Scientist: The target is Fumarase D, with this sequence: MDYEEAAQLRYQEMCRIVGDVVFAMVAEGHETKRVAIADVIRTEISKGLDKWDADQIQVMELAVKLLEE

The starting nanobody, numbered sequentially along its chain, is: QVQLVESGGGLVQAGGSLRLSCAASGNIGIPLLVGWYRQTPGSQRELVATIIPDSSSSAGNTNYVDSVKGRFTISGDNAKNTVYLQMSSLKPEDTAVYYCNLETFSSSSRRLYQYWGQGTQVTVSS

This is the structural model for those sequences.
Amino acid sequence: MDYEEAAQLRYQEMCRIVGDVVFAMVAEGHETKRVAIADVIRTEISKGLDKWDADQIQVMELAVKLLEE
Amino acid sequence: QVQLVESGGGLVQAGGSLRLSCAASGNIGIPLLVGWYRQTPGSQRELVATIIPDSSSSAGNTNYVDSVKGRFTISGDNAKNTVYLQMSSLKPEDTAVYYCNLETFSSSSRRLYQYWGQGTQVTVSS
Repeated sequence: MDYEEAAQLRYQEMCRIVGDVVFAMVAEGHETKRVAIADVIRTEISKGLDKWDADQIQVMELAVKLLEE
Repeated sequence: QVQLVESGGGLVQAGGSLRLSCAASGNIGIPLLVGWYRQTPGSQRELVATIIPDSSSSAGNTNYVDSVKGRFTISGDNAKNTVYLQMSSLKPEDTAVYYCNLETFSSSSRRLYQYWGQGTQVTVSS
């Protein structure tokens, strides 16, 4: 397995999720500060395995981590 | 430069326990993901467990391969920049060299970096 390639794919998915959230927030007229973006993602995480698989939850957790660094 | 040092390996009888440690030092950047991997001769390194080392942890920050679920627990001590793998109910098939991997993000270079330790041998006798 190429661990660098896997990490890059995971990072790309983190970016895609943040982008989707930002565009949704803009469409609703919300501010898009990083704390607000992270809070939207946390709401999705809280829906748990009913909506997301474990890999998707991991990606969302990592996105929140980078947003709040 | 980042350095990872694994420790805690050794010889143990089947059914026994060991705790592995992975201590990180140097200019780590933003730690994203820490993983324990294992490798037997002639095979690729295989994932065992991952943890997101963070100050804002939530549910789901650990993952395990099916063959170790219920027997191994990954945990972290952020104050010591150390991640642990508690291995219980060990089986001969767990015999391998165990490696720690740290994935970091550098905001200045906007790049991901991966670091590996030198490995620690775990040998489980029947």

All structures and binding outcomes here are computed rather than measured.

What happens with I52->H in the binder's CDR2?

Colleague: That candidate ranks far lower. I52 lies against the target's E61 and L62, whereas with histidine the model finds no reliable arrangement for the complex. A flat, polar ring is probably a poor substitute for a branched hydrocarbon against this helix.

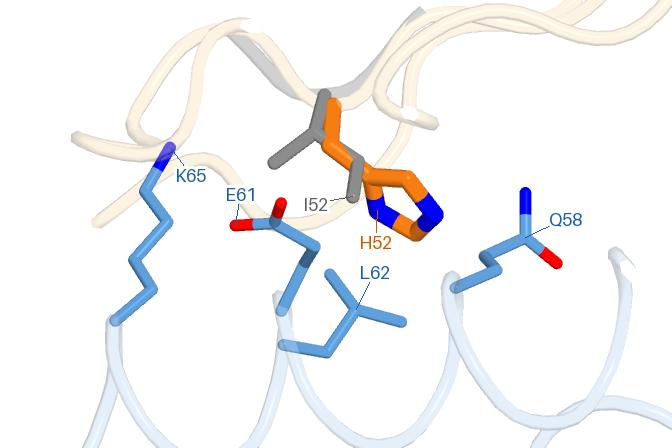
I52->H, overlaid on the earlier pose near target Q58, E61, L62 and K65, with the old side chain gray, the new one orange and target residues blue. These views use one predicted model apiece and draw its polar contacts as dashes; some don't hold up in repeat predictions, and the text doesn't count them.

Scientist: What about I30->Q in CDR1?

Colleague: Predicted binding is essentially unchanged, so I30 stays. Isoleucine rests on target L66 and E69, while glutamine only grazes those and K65. Binder L32 gains contact with K65 and binder E103 loses contact with target A7. Close packing at 30 seems dispensable.

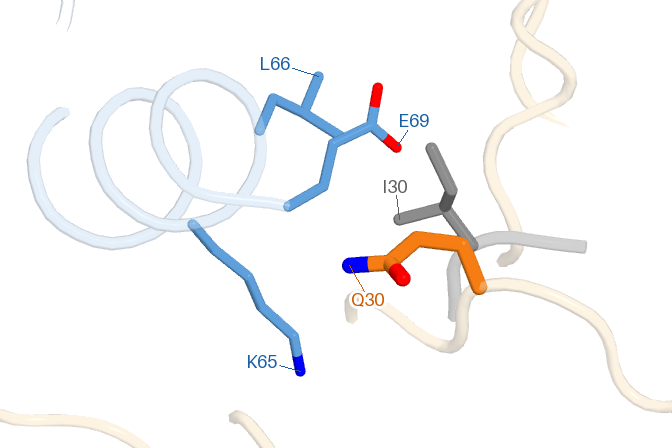
I30->Q with target K65, L66 and E69.

Scientist: Does the charge reversal D54->R in CDR2 matter?

Colleague: It ranks about the same, and D54 is kept. Both side chains merely brush target K65, perhaps too lightly for the charge to count.

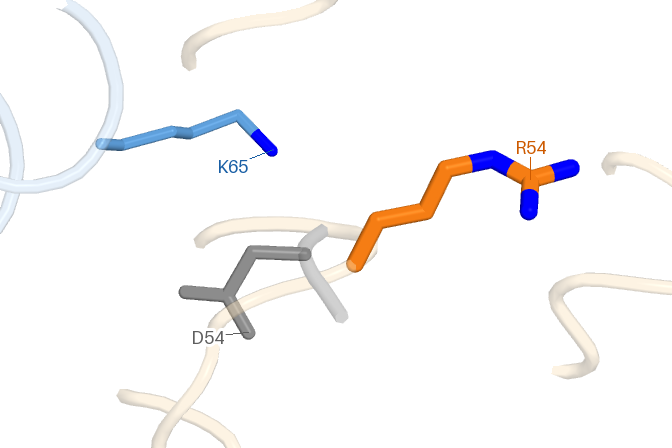
D54->R beside target K65.

Scientist: How does L33->G in CDR1 fare?

Colleague: It is less likely to bind, by the model. Leucine leans against target R10, and the glycine version has no dependable placement. Removing the side chain may leave a gap and loosen the loop.

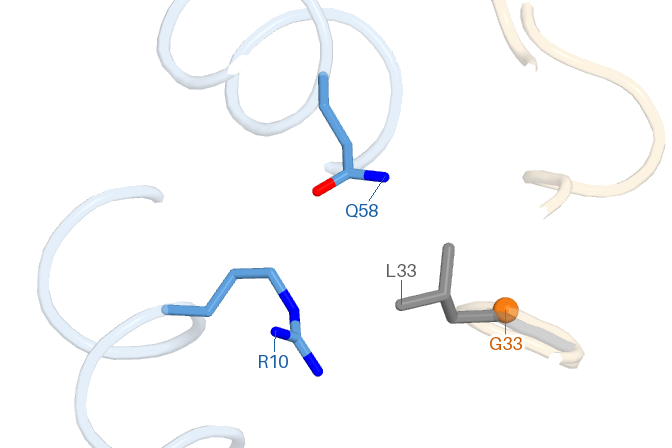
L33->G, overlaid on the earlier pose, with target R10 and Q58.

Scientist: And its neighbor, L32->E?

Colleague: Predicted binding is much weaker. L32 makes a hydrophobic contact with target L66, and with glutamate the model cannot settle on a pose. Pressing a charge against leucine probably costs hydration and offers nothing in return.

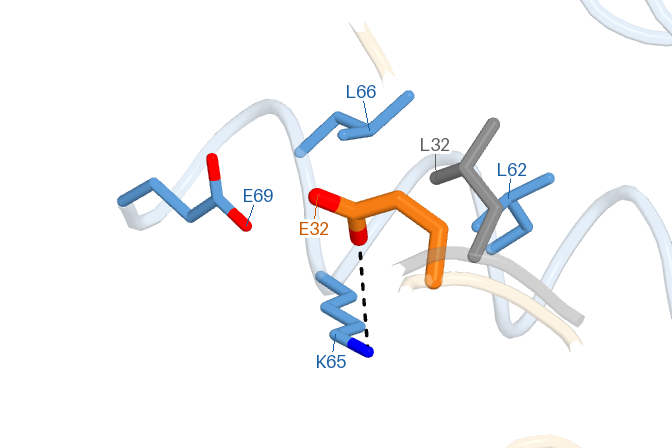
L32->E among target L62, K65, L66 and E69.

Scientist: What does Q114->N do in CDR3?

Colleague: The ranking holds level, and Q114 remains. Glutamine touches target A7, while the shorter asparagine hydrogen-bonds to the backbone of target Y3. Binder L32 also meets K65, and binder R111 forms a salt bridge with target E4, yet these new contacts bring no net predicted gain.

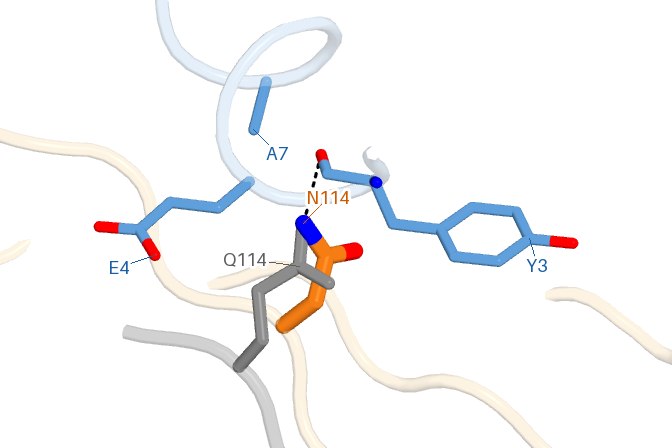
Q114->N with target Y3, E4 and A7.

Scientist: What about T50->V in CDR2?

Colleague: It ranks much lower. Threonine hydrogen-bonds to target Q58, and the valine candidate cannot be placed with confidence. Valine has nearly the same shape but a methyl in place of the hydroxyl, which suggests that the hydrogen bond is what matters.

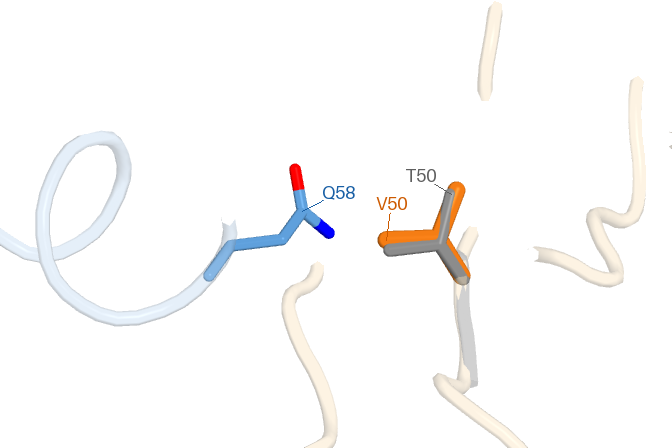
T50->V, overlaid on the earlier pose, beside target Q58.

Scientist: And S58->R in the same loop?

Colleague: Predicted binding hardly moves, so serine stays. Binder S58 hydrogen-bonds to target E61, while arginine finds no lasting partner. That bond appears expendable, and an opposite charge nearby does not guarantee a salt bridge.

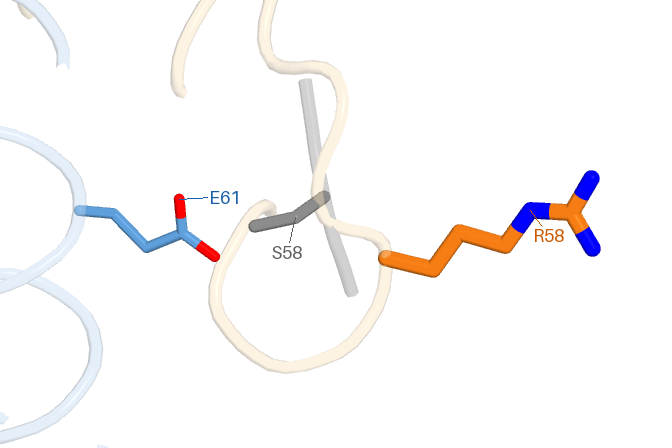
S58->R near target E61.

Scientist: How does F105->M in CDR3 come out?

Colleague: It ranks higher and becomes the working design. Methionine sits against target Y11 and L66, just as phenylalanine does, so the contacts alone don't explain the gain. A flexible hydrophobic chain may fit between these helical residues more comfortably than a rigid ring.

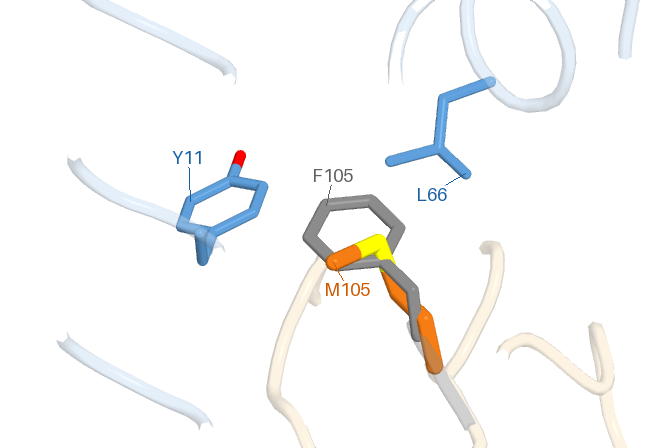
F105->M with target Y11 and L66.

Scientist: On that background, what does Q114->L do?

Colleague: Predicted binding is stronger, and the change is carried forward. In the M105 design, glutamine touches target Y3 and hydrogen-bonds to its backbone. Leucine gives up that bond but spreads across Y3, E4 and A7, while binder D54 gains a salt bridge with target K65. Covering the nonpolar parts of this helix seems worth more than the hydrogen bond.

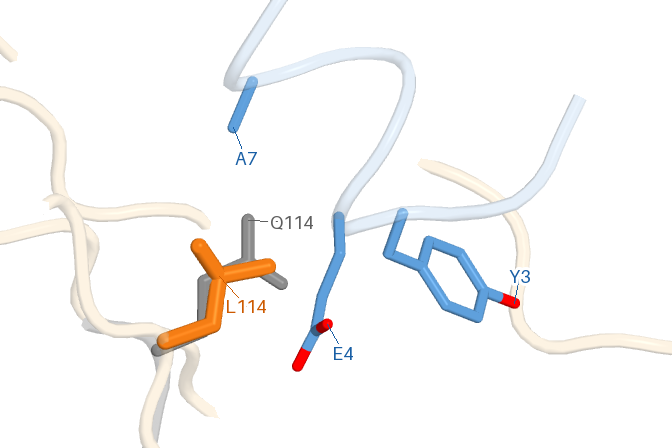
Q114->L with target Y3, E4 and A7.

Scientist: What about L112->Y, also in CDR3?

Colleague: That ranks lower than the working design. Leucine lies against target Q8 and Y11, whereas tyrosine meets A7 and Y11. Binder E103 loses its contact with A7, though binder I30 gains one with target L66. The larger ring may be crowding its neighbors.

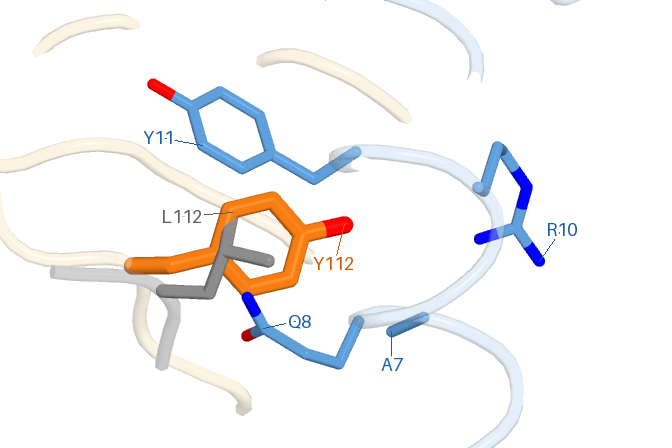
L112->Y among target A7, Q8, R10 and Y11.

Scientist: And S57->T in CDR2?

Colleague: By the model it is about as likely to bind, so S57 stays. Threonine keeps serine's hydrogen bond to target E61 and adds packing there. However, binder I52 loses contact with E61 and the bridge from binder D54 to K65 disappears, so gains and losses may cancel.

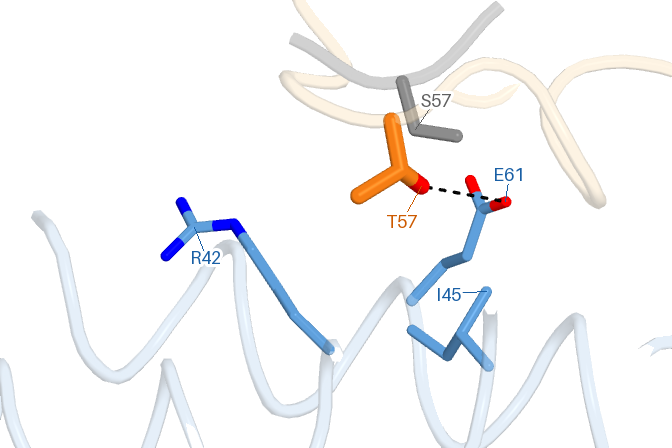
S57->T with target R42, I45 and E61.

Scientist: Back at 114, how does L114->Y fare?

Colleague: Predicted binding is weaker. Tyrosine still reaches target E4 and A7 but loses leucine's contact with Y3. The site apparently suits a compact aliphatic group better than a large ring.

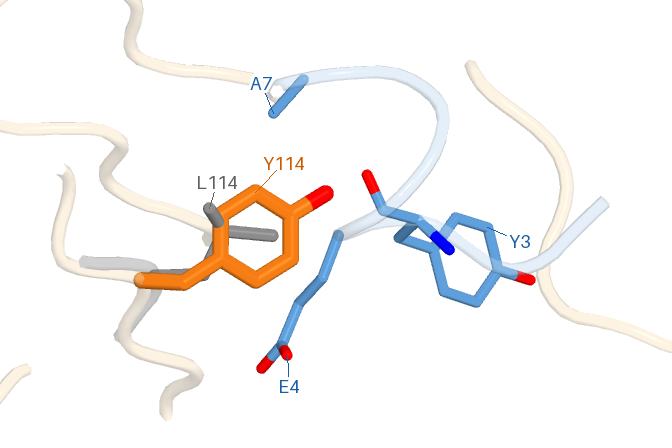
L114->Y with target Y3, E4 and A7.

Scientist: What does S55->Y do in CDR2?

Colleague: This candidate ranks higher and takes over as the working design. Serine scarcely reaches target E61. Tyrosine hydrogen-bonds to both its side chain and its backbone, and rests against E61 and K65. The salt bridge from binder D54 to K65 is lost, but the new contacts appear to outweigh it.

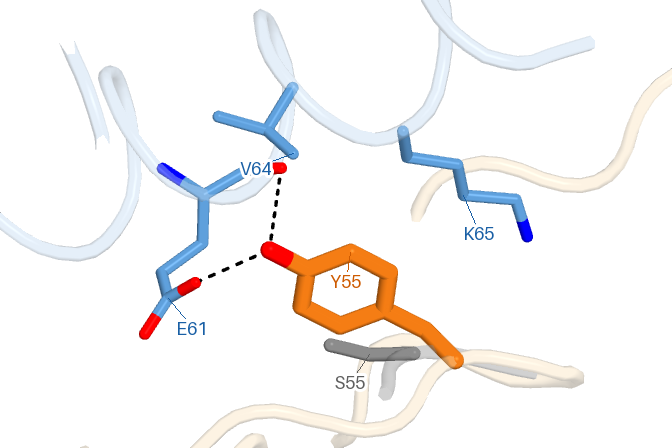
S55->Y with target E61, V64 and K65.

Scientist: Next door, what about D54->E?

Colleague: It ranks lower. Aspartate and glutamate both only skim target K65, so the contacts don't account for the drop. Arginine's tolerance here, on the earlier design, argues against length alone as the cause.

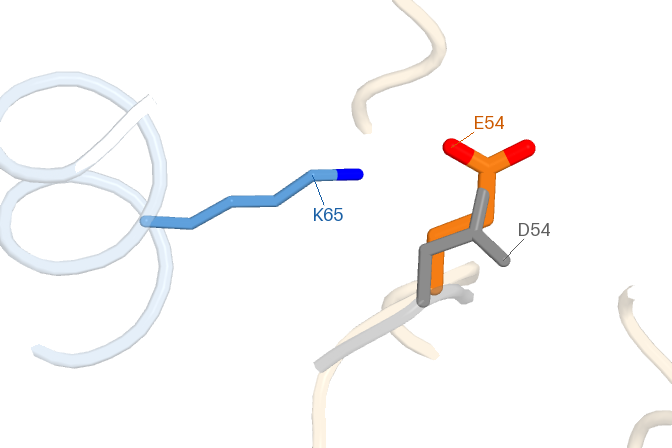
D54->E beside target K65.

Scientist: And I52->D?

Colleague: It is far less likely to bind, by the model. Isoleucine's contacts with target E61 and L62 give way to an uncertain pose. Aspartate could repel E61, but histidine also ranks far lower here, so losing the hydrophobic fit is the likelier shared cause.

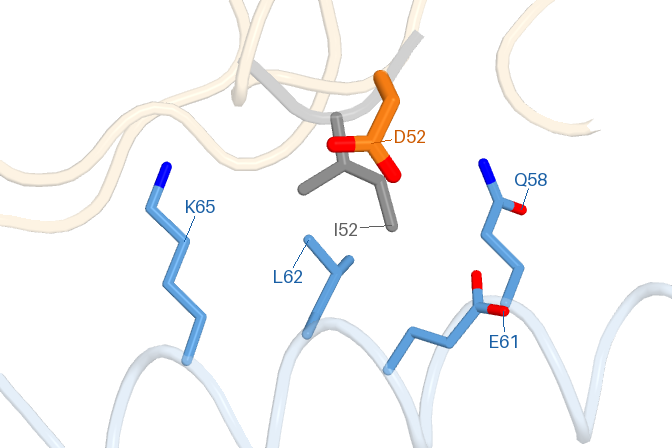
I52->D with target Q58, E61, L62 and K65.

Scientist: How does Y55->F come out?

Colleague: Predicted binding is weaker. Phenylalanine loses tyrosine's hydrogen bonds and packing at target E61, and only grazes K65. Since the two differ by just a hydroxyl, that group probably holds the ring against the helix.

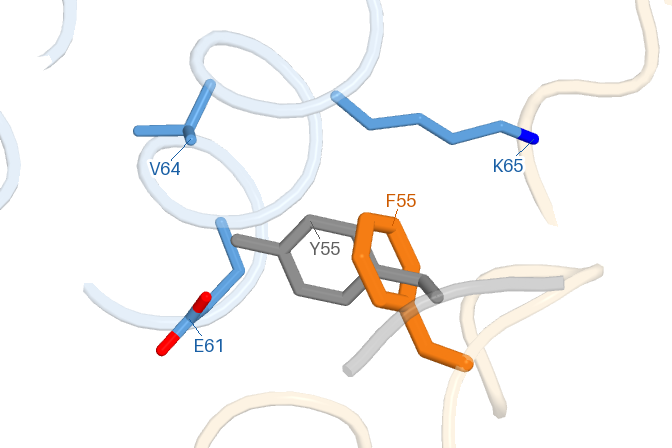
Y55->F with target E61, V64 and K65.

Scientist: What about E103->L in CDR3?

Colleague: It ranks far below the working design. Glutamate touches target A7 and forms a salt bridge with R10, and with leucine no trustworthy pose emerges. Leucine could offer nonpolar contact but cannot pair with arginine, which points to the charge as important.

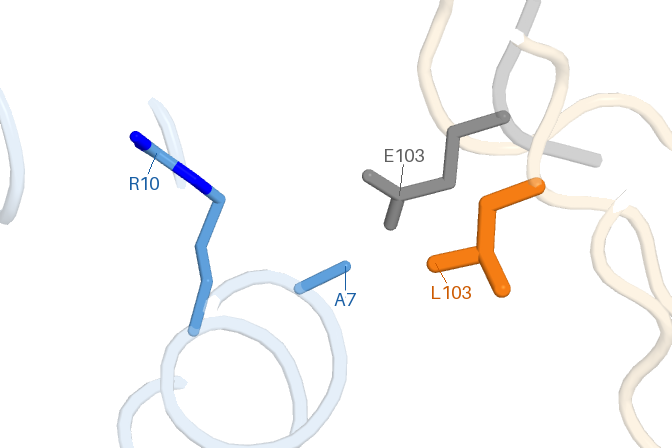
E103->L with target A7 and R10.

Scientist: And S57->W?

Colleague: Predicted binding is much weaker. Tryptophan lies against target I45 and E61 but loses serine's hydrogen bond to E61, and the binder's framework Q44 loses contact with target M1. Since threonine keeps the bond and is tolerated, the site probably favors a small hydroxyl side chain, and the bulky ring may shift the whole binder.

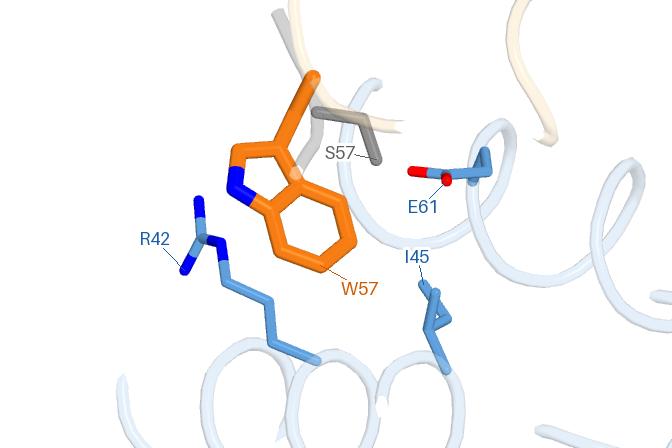
S57->W with target R42, I45 and E61.

Scientist: Which design is best overall?

Colleague: The one carrying S55->Y/F105->M/Q114->L, which ranks far higher than the start and has a confidently predicted interface. Its sequence is: QVQLVESGGGLVQAGGSLRLSCAASGNIGIPLLVGWYRQTPGSQRELVATIIPDYSSSAGNTNYVDSVKGRFTISGDNAKNTVYLQMSSLKPEDTAVYYCNLETMSSSSRRLYLYWGQGTQVTVSS

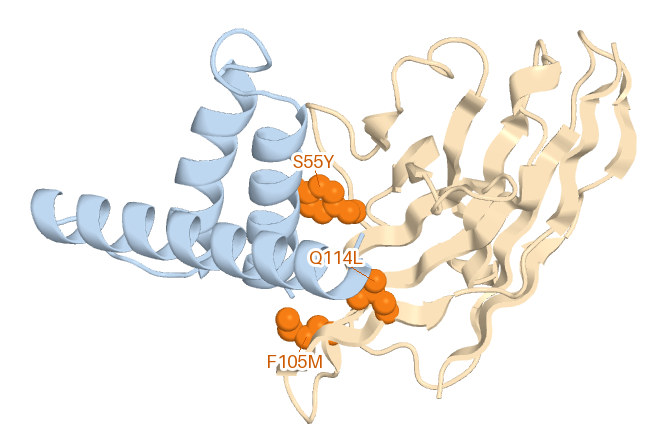
The whole final complex, with the target pale blue, the binder pale orange and the side chains that differ from the start as orange spheres.

Scientist: So what does this target want from a binder?

Colleague: The predictions favor well-fitted, nonaromatic hydrophobic side chains at several binder positions: L32 against target L66, I52 against E61 and L62, M105 against Y11 and L66, L112 against Q8 and Y11, and L114 against Y3 and E4. They also favor keeping L33, which rests on target Q58 in the final design.

Among these sit specific polar partners: the binder's T50 hydroxyl for target Q58, its E103 charge for R10, and the Y55 hydroxyl plus a small hydroxyl side chain at 57 for E61. The binder's framework Y37 and W116 also meet target Y3, and its P31 and P53 make backbone hydrogen bonds with K65, though no candidate tests them.

Binder positions 30 and 58 tolerate the changes tried, while 54 accepts arginine but not glutamate. The predictions argue against a charge at 32, polar residues at 52, glycine at 33, large rings at 57, 112 or 114, and removing the polar groups at 50, 55 or 103.